# Substitutions in a minibinder against an oyster tripartite motif protein

The target was tripartite motif-containing protein 2-like from Saccostrea cucullata, possibly a single domain of it.

Target sequence: MCENRNLDICGADCEAQAVVVVNQAGTPQFKYTGHPSTTKEEKFYPHGITTDSQSLILIADYYNKSVHIIDQDGQFLRFINKCDLENPWSLCVDTRDNLFVAENMSCKVKKIKYL

Starting binder sequence: SLAKRNKLIIRISKKLSKAIKAGNFKKSVKLMKKFNKYADHKDKLGRFLMNKLFKMLVEKYAQEENPPYEIHV

Modelled complex:
Amino acid sequence: MCENRNLDICGADCEAQAVVVVNQAGTPQFKYTGHPSTTKEEKFYPHGITTDSQSLILIADYYNKSVHIIDQDGQFLRFINKCDLENPWSLCVDTRDNLFVAENMSCKVKKIKYL
Amino acid sequence: SLAKRNKLIIRISKKLSKAIKAGNFKKSVKLMKKFNKYADHKDKLGRFLMNKLFKMLVEKYAQEENPPYEIHV
């Protein structure tokens, strides 16, 4: 669970195959269920989630070797999937908007410039 | 069992938190590998602990000029 810059709360629910975003009052803002290009091959399994300084939401998709980048309104922007990610399951962003991804099975940490 | 696994990952997470705070990155890597071995990615406790520990680790990396982890870009 993470909080973006407008103080919305972003939660990843891998059992529901969704990311849910609510405001501070708990009112649902949107639900992101993945992108068609990946859900045809593997279920959307959102694990780690974080936000950056531009209110983009970054979601580790455990089974699809990718991080999804969506905007604060829930619109899909792009994947990070060219870094040979192996079961990405935790991620965070530093103050310079560098993404750090923890891989479960490989036990590696990858630092990614995505902007 | 899940209960036994959860007790183990809690114990490992406490040791890992200590190692991160002490800046002992060699021990931190070793303990993170052990945590990843026993944590079930489908379990809420394992996910919560991993996310918390990883944020701590990355914050500590920002203080180090030569972090011991291999970072891939």
């Amino acid at each position: 669970m993470c909080e973006n810059r407008n103080l919305d709360i972003c939660g990843a629910d891998c059992e529901a195959q969704a990311v849910v975003v609510v405001n501070q009052a708990g009112t649902p803002q949107f639900k992101y269920t993945g992108h068609p290009s990946t859900t045809k091959e593997e279920k959307f399994y959102p694990h780690g989630i974080t936000t950056d300084s531009q209110s983009l939401i970054l979601i580790a998709d455990y089974y699809n070797k990718s991080v999804h980048i969506i905007d604060q309104d829930g619109q899909f922007l792009r994947f990070i999937n060219k870094c040979d990610l192996e079961n990405p399951w935790s991620l965070c962003v530093d103050t310079r908007d560098n993404l750090f991804v923890a891989e479960n099975m490989s036990c590696k940490v990858k630092k990614i410039k995505y902007l | 069992s899940l209960a036994k696994r959860n007790k183990l990952i809690i114990r490992i997470s406490k040791k890992l938190s200590k190692a991160i705070k002490a800046g002992n990155f060699k021990k931190s890597v070793k303990l993170m590998k052990k945590f990843n071995k026993y944590a079930d990615h489908k379990d809420k406790l394992g996910r919560f602990l991993m996310n918390k520990l990883f944020k701590m680790l990355v914050e500590k990396y920002a203080q180090e000029e030569n972090p011991p982890y291999e970072i891939h870009v």

Every structure and binding effect here came from a model's predictions, not from measurement.

## Round 1: phenylalanine in place of Pro67

The binder's Pro67 sat in a loop and made no consistent contact with the target. With phenylalanine there, the design was superior by the score and became the working design. The new ring lay against the target's Phe100, probably burying nonpolar surface that proline could not reach.

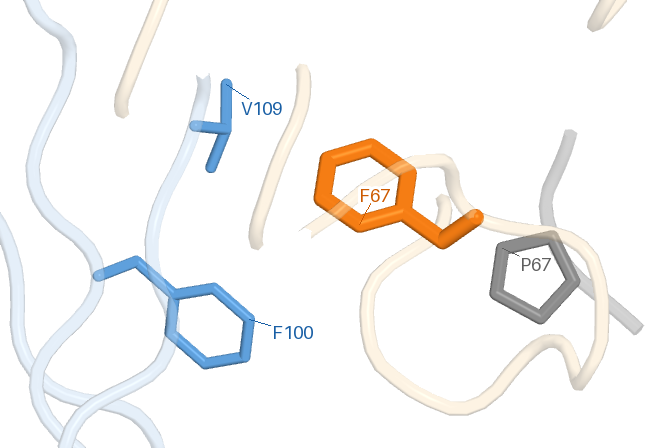
Phenylalanine replacing binder Pro67 near target Phe100 and Val109, with the old side chain gray, the new one orange and target residues blue. In every panel, a dashed line is a polar contact in that particular model; the description keeps to bonds found in a majority of the models.

## Round 2: lysine in place of Phe54, isoleucine in place of Tyr69

Phe54, in the binder's third helix, covered target Ser90, Leu91, Cys92, Phe100, Val101, Ala102 and Val109. The binder's loop residue Tyr69 touched target Phe100, Val109 and Lys111. The pair brought a large predicted loss and was discarded. The binder could no longer be placed reliably. Burying a charge on a mostly nonpolar patch was a plausible cause, though the two substitutions were not separated.

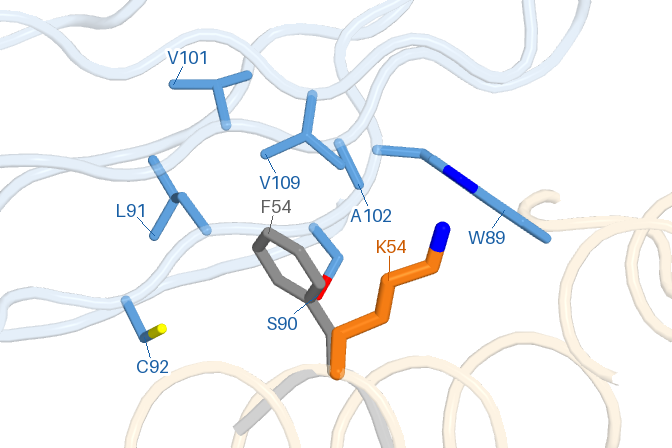
Lysine replacing Phe54, overlaid on the earlier pose, near target Leu91, Cys92 and Val109.

## Round 3: leucine in place of Phe54

Leucine alone replaced the binder ring that spanned those seven target residues. The predicted effect was positive, and Leu54 joined the working design. It kept five of the partners, giving up Phe100 and Val101, while binder Asn51 gained a hydrogen bond to the backbone of target Leu91. A smaller, still nonpolar side chain may have let the helix settle more comfortably.

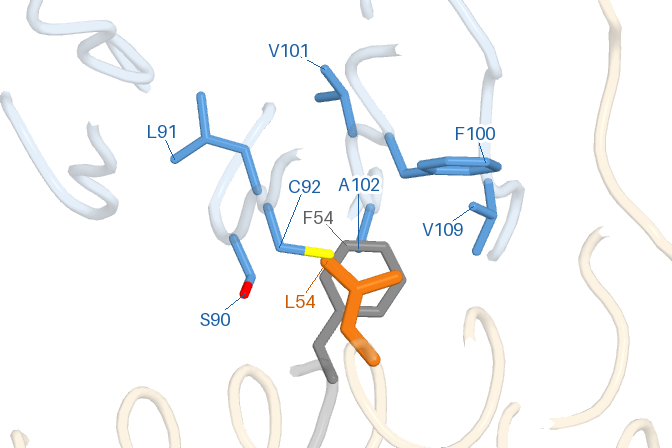
Leucine replacing Phe54, with target Ser90, Leu91, Cys92, Ala102 and Val109.

## Round 4: leucine in place of Met50

Met50, also in the binder's third helix, rested on target Trp89. The leucine variant was inferior by the score and was dropped. Leu50 still touched Trp89 and added target Ser90, so its contacts did not explain the loss. Methionine's flexible, unbranched chain may simply have fitted better.

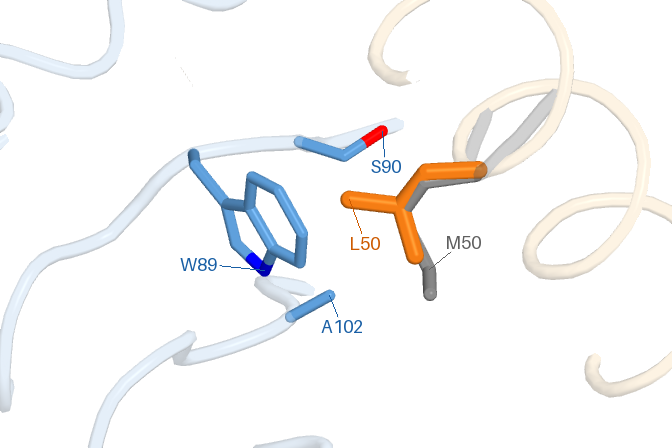
Leucine replacing Met50, beside target Trp89, Ser90 and Ala102.

## Round 5: glutamate in place of His41

The binder's loop residue His41 nestled against target His47, Tyr62 and Trp89, and hydrogen-bonded to His47 through both backbone and side chain. Glutamate gave a predicted loss, so histidine stayed. Glu41 retained the backbone bond but lost the side-chain bond and the Trp89 contact. A carboxylate was probably a poor match for these aromatic surroundings.

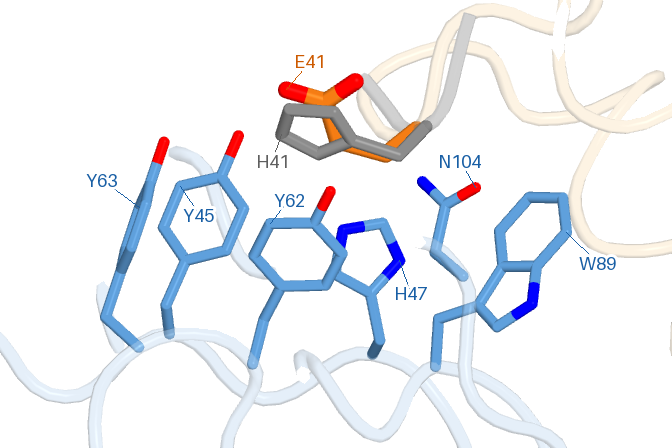
Glutamate replacing His41, among target His47, Tyr62 and Trp89.

## Round 6: phenylalanine in place of Asn36

Asn36, in the binder's second helix, hydrogen-bonded to the backbone of target Glu103 and Asn104 and touched Cys107. The predicted effect of phenylalanine was negative, and it was not kept. The ring met target Trp89 and Cys107 but could not make those bonds, and binder Lys33 and Phe35 lost contacts nearby. Its bulk may have disturbed the helix's seating.

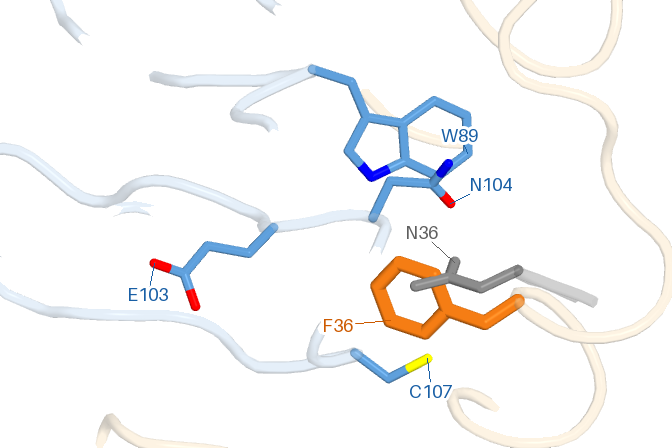
Phenylalanine replacing Asn36, near target Trp89, Glu103, Asn104 and Cys107.

## Round 7: isoleucine in place of His41

Isoleucine took the binder histidine's place against target His47, Tyr62 and Trp89. The score was essentially unchanged, and the working design kept histidine. Ile41 preserved the backbone bond to His47 and touched target Tyr45, Tyr62 and Trp89. Compact nonpolar packing apparently made up for the missing side-chain hydrogen bond.

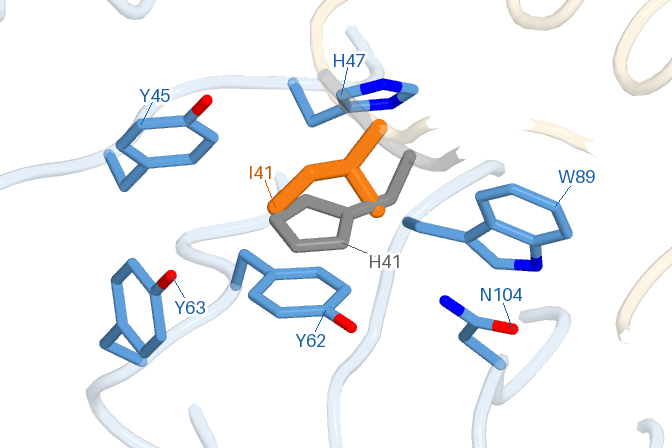
Isoleucine replacing His41, with target Tyr45, His47, Tyr62 and Trp89.

## Round 8: phenylalanine in place of Met50, arginine in place of Pro68

Binder Met50 leaned on target Trp89, while Pro68, in a binder loop, only grazed target Val109. This variant was far inferior by the score, and neither substitution was retained. Phe50 reached target Trp89, Ser90 and Ala102, but binder Phe35 and Ala39 came off Trp89, and Arg68 found no lasting partner. Crowding around Trp89 was possible, although either substitution could have been responsible.

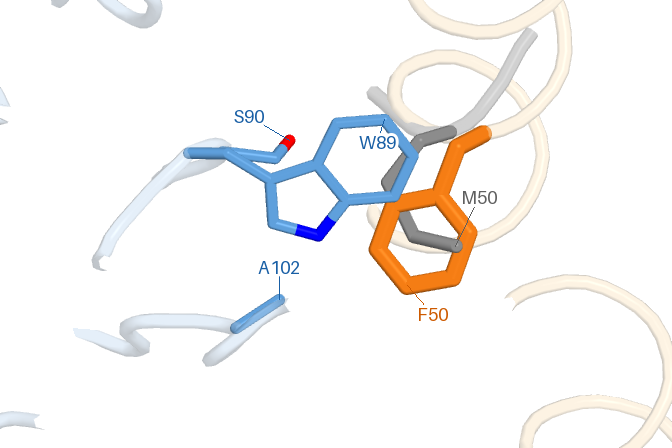
Phenylalanine replacing Met50, next to target Trp89, Ser90 and Ala102.

## Round 9: arginine in place of Asn36

Arginine replaced the binder asparagine that bonded to the backbone of target Glu103 and Asn104. A large predicted loss followed, leaving Asn36 in place. Arg36 bonded to the backbone of target Asn104 and Met105, but the pose moved: binder Phe35 and Ala39 left target Trp89, and His41 lost its backbone bond to target His47. The long, charged chain probably did not fit the original arrangement.

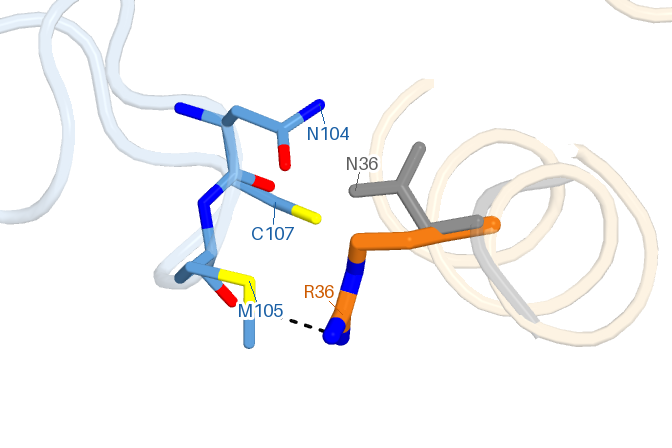
Arginine replacing Asn36, with the old binder overlaid on the new pose, near target Asn104, Met105 and Cys107.

## Round 10: methionine in place of Tyr69

Binder Tyr69 lay against target Val109 and Lys111. Methionine was neutral by the score and was not adopted. Met69 touched target Lys110 instead, and the binder shifted, trading some contacts on target Trp89 and His47 for others on Tyr45 and Cys14. The tyrosine ring therefore seemed dispensable.

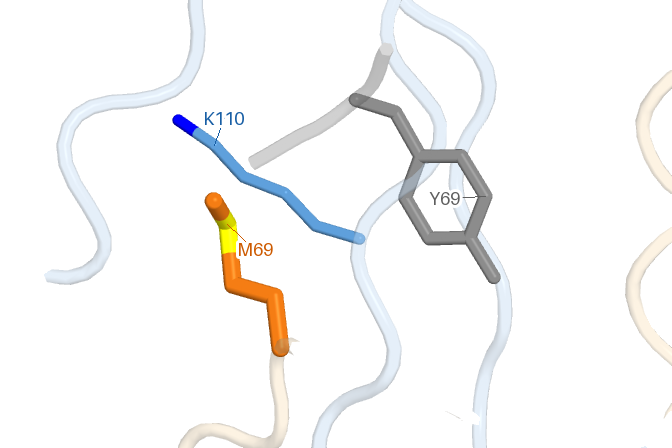
Methionine replacing Tyr69, with the old binder overlaid on the new pose, beside target Lys110.

## Round 11: leucine in place of Lys42

Lys42, in a binder loop, just brushed target Tyr45. Leucine made no real predicted difference, so lysine remained. Leu42 made fuller contact with Tyr45, but this spot was perhaps too peripheral to matter.

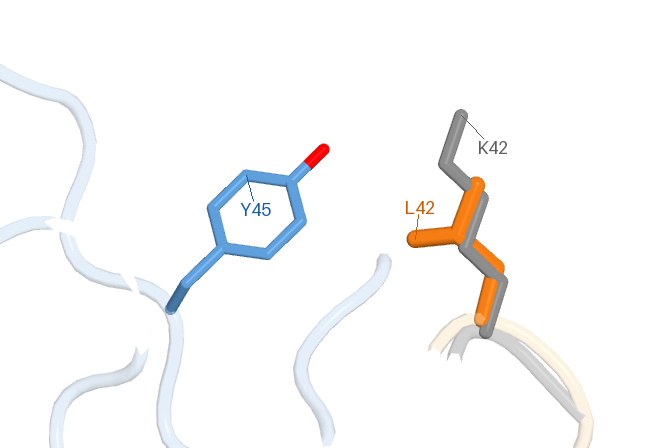
Leucine replacing Lys42, next to target Tyr45.

## Round 12: glutamate in place of Pro68

Binder Pro68 had only a glancing contact with target Val109. With glutamate the score stayed about level, and the working design stood. Glu68 formed a salt bridge with target Lys108 and a backbone hydrogen bond with Lys111, while binder Glu70 lost its backbone bond to Val109. The gains and losses may have cancelled.

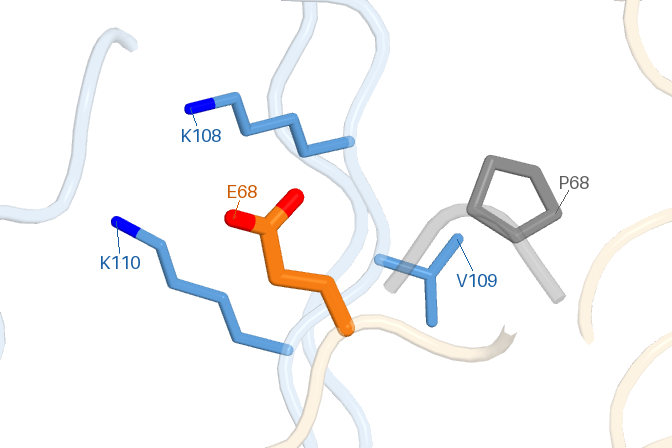
Glutamate replacing Pro68, with the old binder overlaid on the new pose, near target Lys108, Val109 and Lys110.

## Round 13: tyrosine in place of His41

Tyrosine replaced the binder histidine lodged against target His47, Tyr62 and Trp89. The predicted effect was negative, and the variant was set aside. Tyr41 touched target Tyr45, Tyr62, Tyr63 and Trp89 and hydrogen-bonded to Tyr63, but lost the side-chain bond to His47. Despite the added partners, the ring may have been too large.

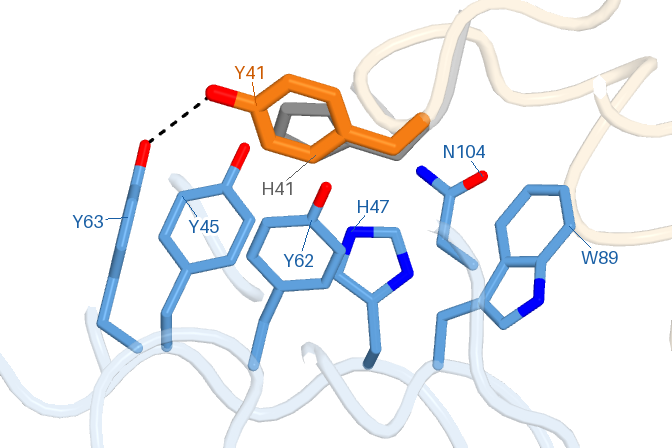
Tyrosine replacing His41, among target Tyr45, His47, Tyr62, Tyr63 and Trp89.

## Round 14: tryptophan in place of His41

Tryptophan went into the same binder position, where histidine bonded to target His47. It proved far inferior by the score and was rejected. Trp41 touched target Tyr45, His47, Tyr62, Tyr63 and Trp89 but lacked the side-chain bond, and distant binder Glu70 lost its hold on target Lys108 and Val109. The result was consistent with a size limit at this site.

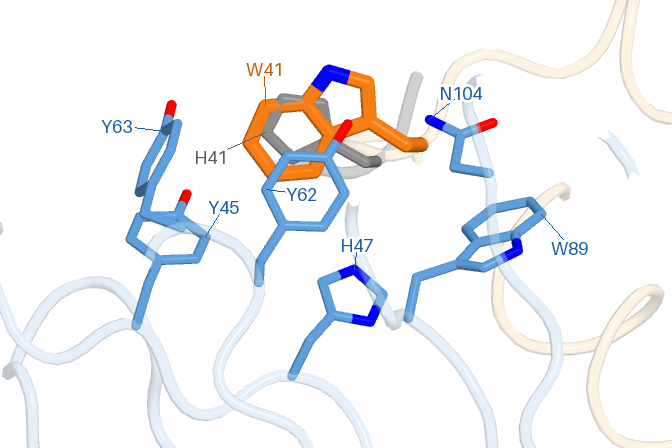
Tryptophan replacing His41, with target Tyr45, His47, Tyr62, Tyr63 and Trp89.

## Round 15: arginine in place of His41

Arginine was substituted for the binder histidine and its contacts with target His47, Tyr62 and Trp89. The predicted loss was large, and His41 stayed. Arg41 kept the backbone bond and hydrogen-bonded to target Tyr63, but packed only against Tyr62. Taken together, the variants suggested that this site preferred a medium-sized, uncharged residue.

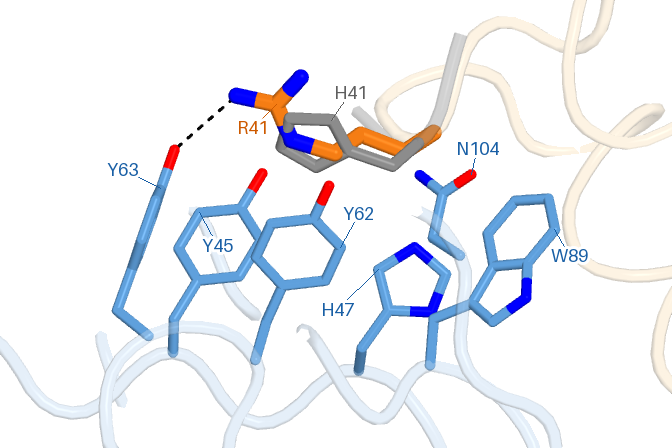
Arginine replacing His41, near target His47, Tyr62, Tyr63 and Trp89.

## Round 16: phenylalanine in place of Met32

Met32, in the binder's second helix, touched target Cys107. The predicted effect of phenylalanine was negligible, so methionine was retained. Phe32 lay on target Val109 instead, which binder Tyr69 no longer touched. One nonpolar contact seemingly stood in for another.

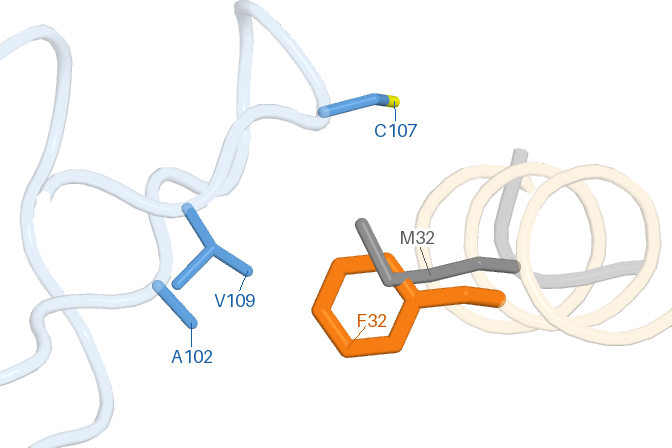
Phenylalanine replacing Met32, beside target Ala102, Cys107 and Val109.

## Round 17: leucine in place of Asn36, asparagine in place of Arg47

Binder Asn36 bonded to the backbone of target Glu103 and Asn104 and touched Cys107. Arg47, in the binder's third helix, rested on target His47. Together the substitutions produced a predicted gain, and both entered the working design. Leu36 packed against target Trp89, Cys107 and Lys108, while Asn47 touched Trp89 and hydrogen-bonded to it. Leucine may have fitted where bulkier phenylalanine and arginine had not, with asparagine adding a polar anchor, but neither was tested alone.

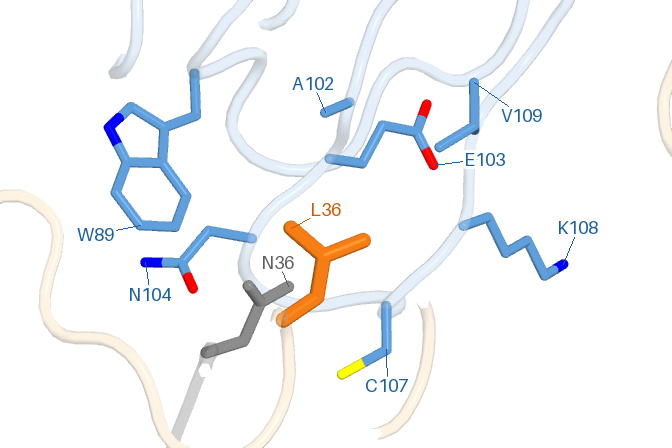
Leucine replacing Asn36, with target Trp89, Cys107 and Lys108.

## Round 18: glutamine in place of His72

His72, in the binder's terminal strand, lay against target Lys113. Glutamine left the score much as it was and was not carried forward. Gln72 made the same contact, suggesting that either polar side chain served.

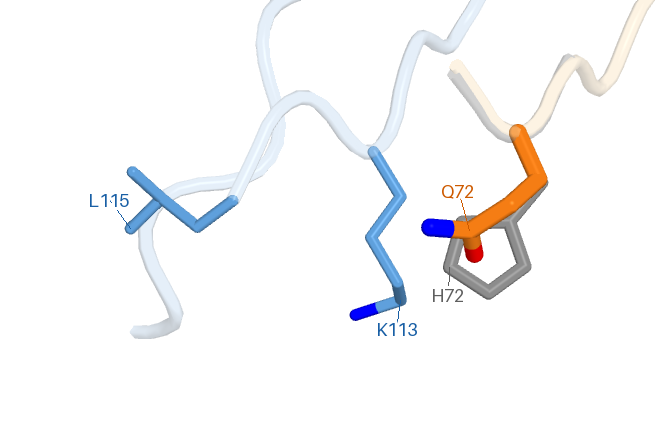
Glutamine replacing His72, near target Lys113 and Leu115.

## The final design

The best design came from round 17 and was far superior to the start by the score, with a confidently predicted interface. It carried Leu36, Asn47, Leu54 and Phe67.

Final binder sequence: SLAKRNKLIIRISKKLSKAIKAGNFKKSVKLMKKFLKYADHKDKLGNFLMNKLLKMLVEKYAQEENFPYEIHV

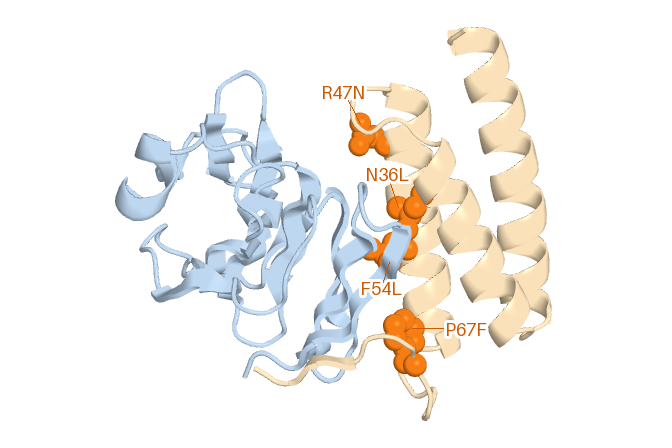
The final complex, with the target pale blue, the binder pale orange and side chains differing from the start as orange spheres.

## What the predictions favor for this target

The predictions favor surrounding target Trp89 with modest side chains: binder Leu36, Ala39, Met50 and hydrogen-bonding Asn47, with Leu36 and Asn47 supported only as a pair. Binder position 41 does best with histidine or isoleucine among the neighboring aromatics, its backbone bonded to target His47.

The target patch around Leu91, Cys92, Phe100 and Val109 calls for nonpolar cover, with leucine preferred to phenylalanine at binder position 54 and phenylalanine to proline at 67. In the final model, binder Tyr69, Ile71 and Val73 also pair through their backbones with target Lys111 and Lys113. The single substitutions at binder positions 32, 42, 68, 69 and 72 mattered little.

The predictions argue against charged residues or large rings at binder position 41, phenylalanine or arginine at 36, and leucine at 50. Lysine at 54 and phenylalanine at 50 are suspect, though each was tried only alongside another substitution. Extra contacts alone did not reliably improve predicted binding.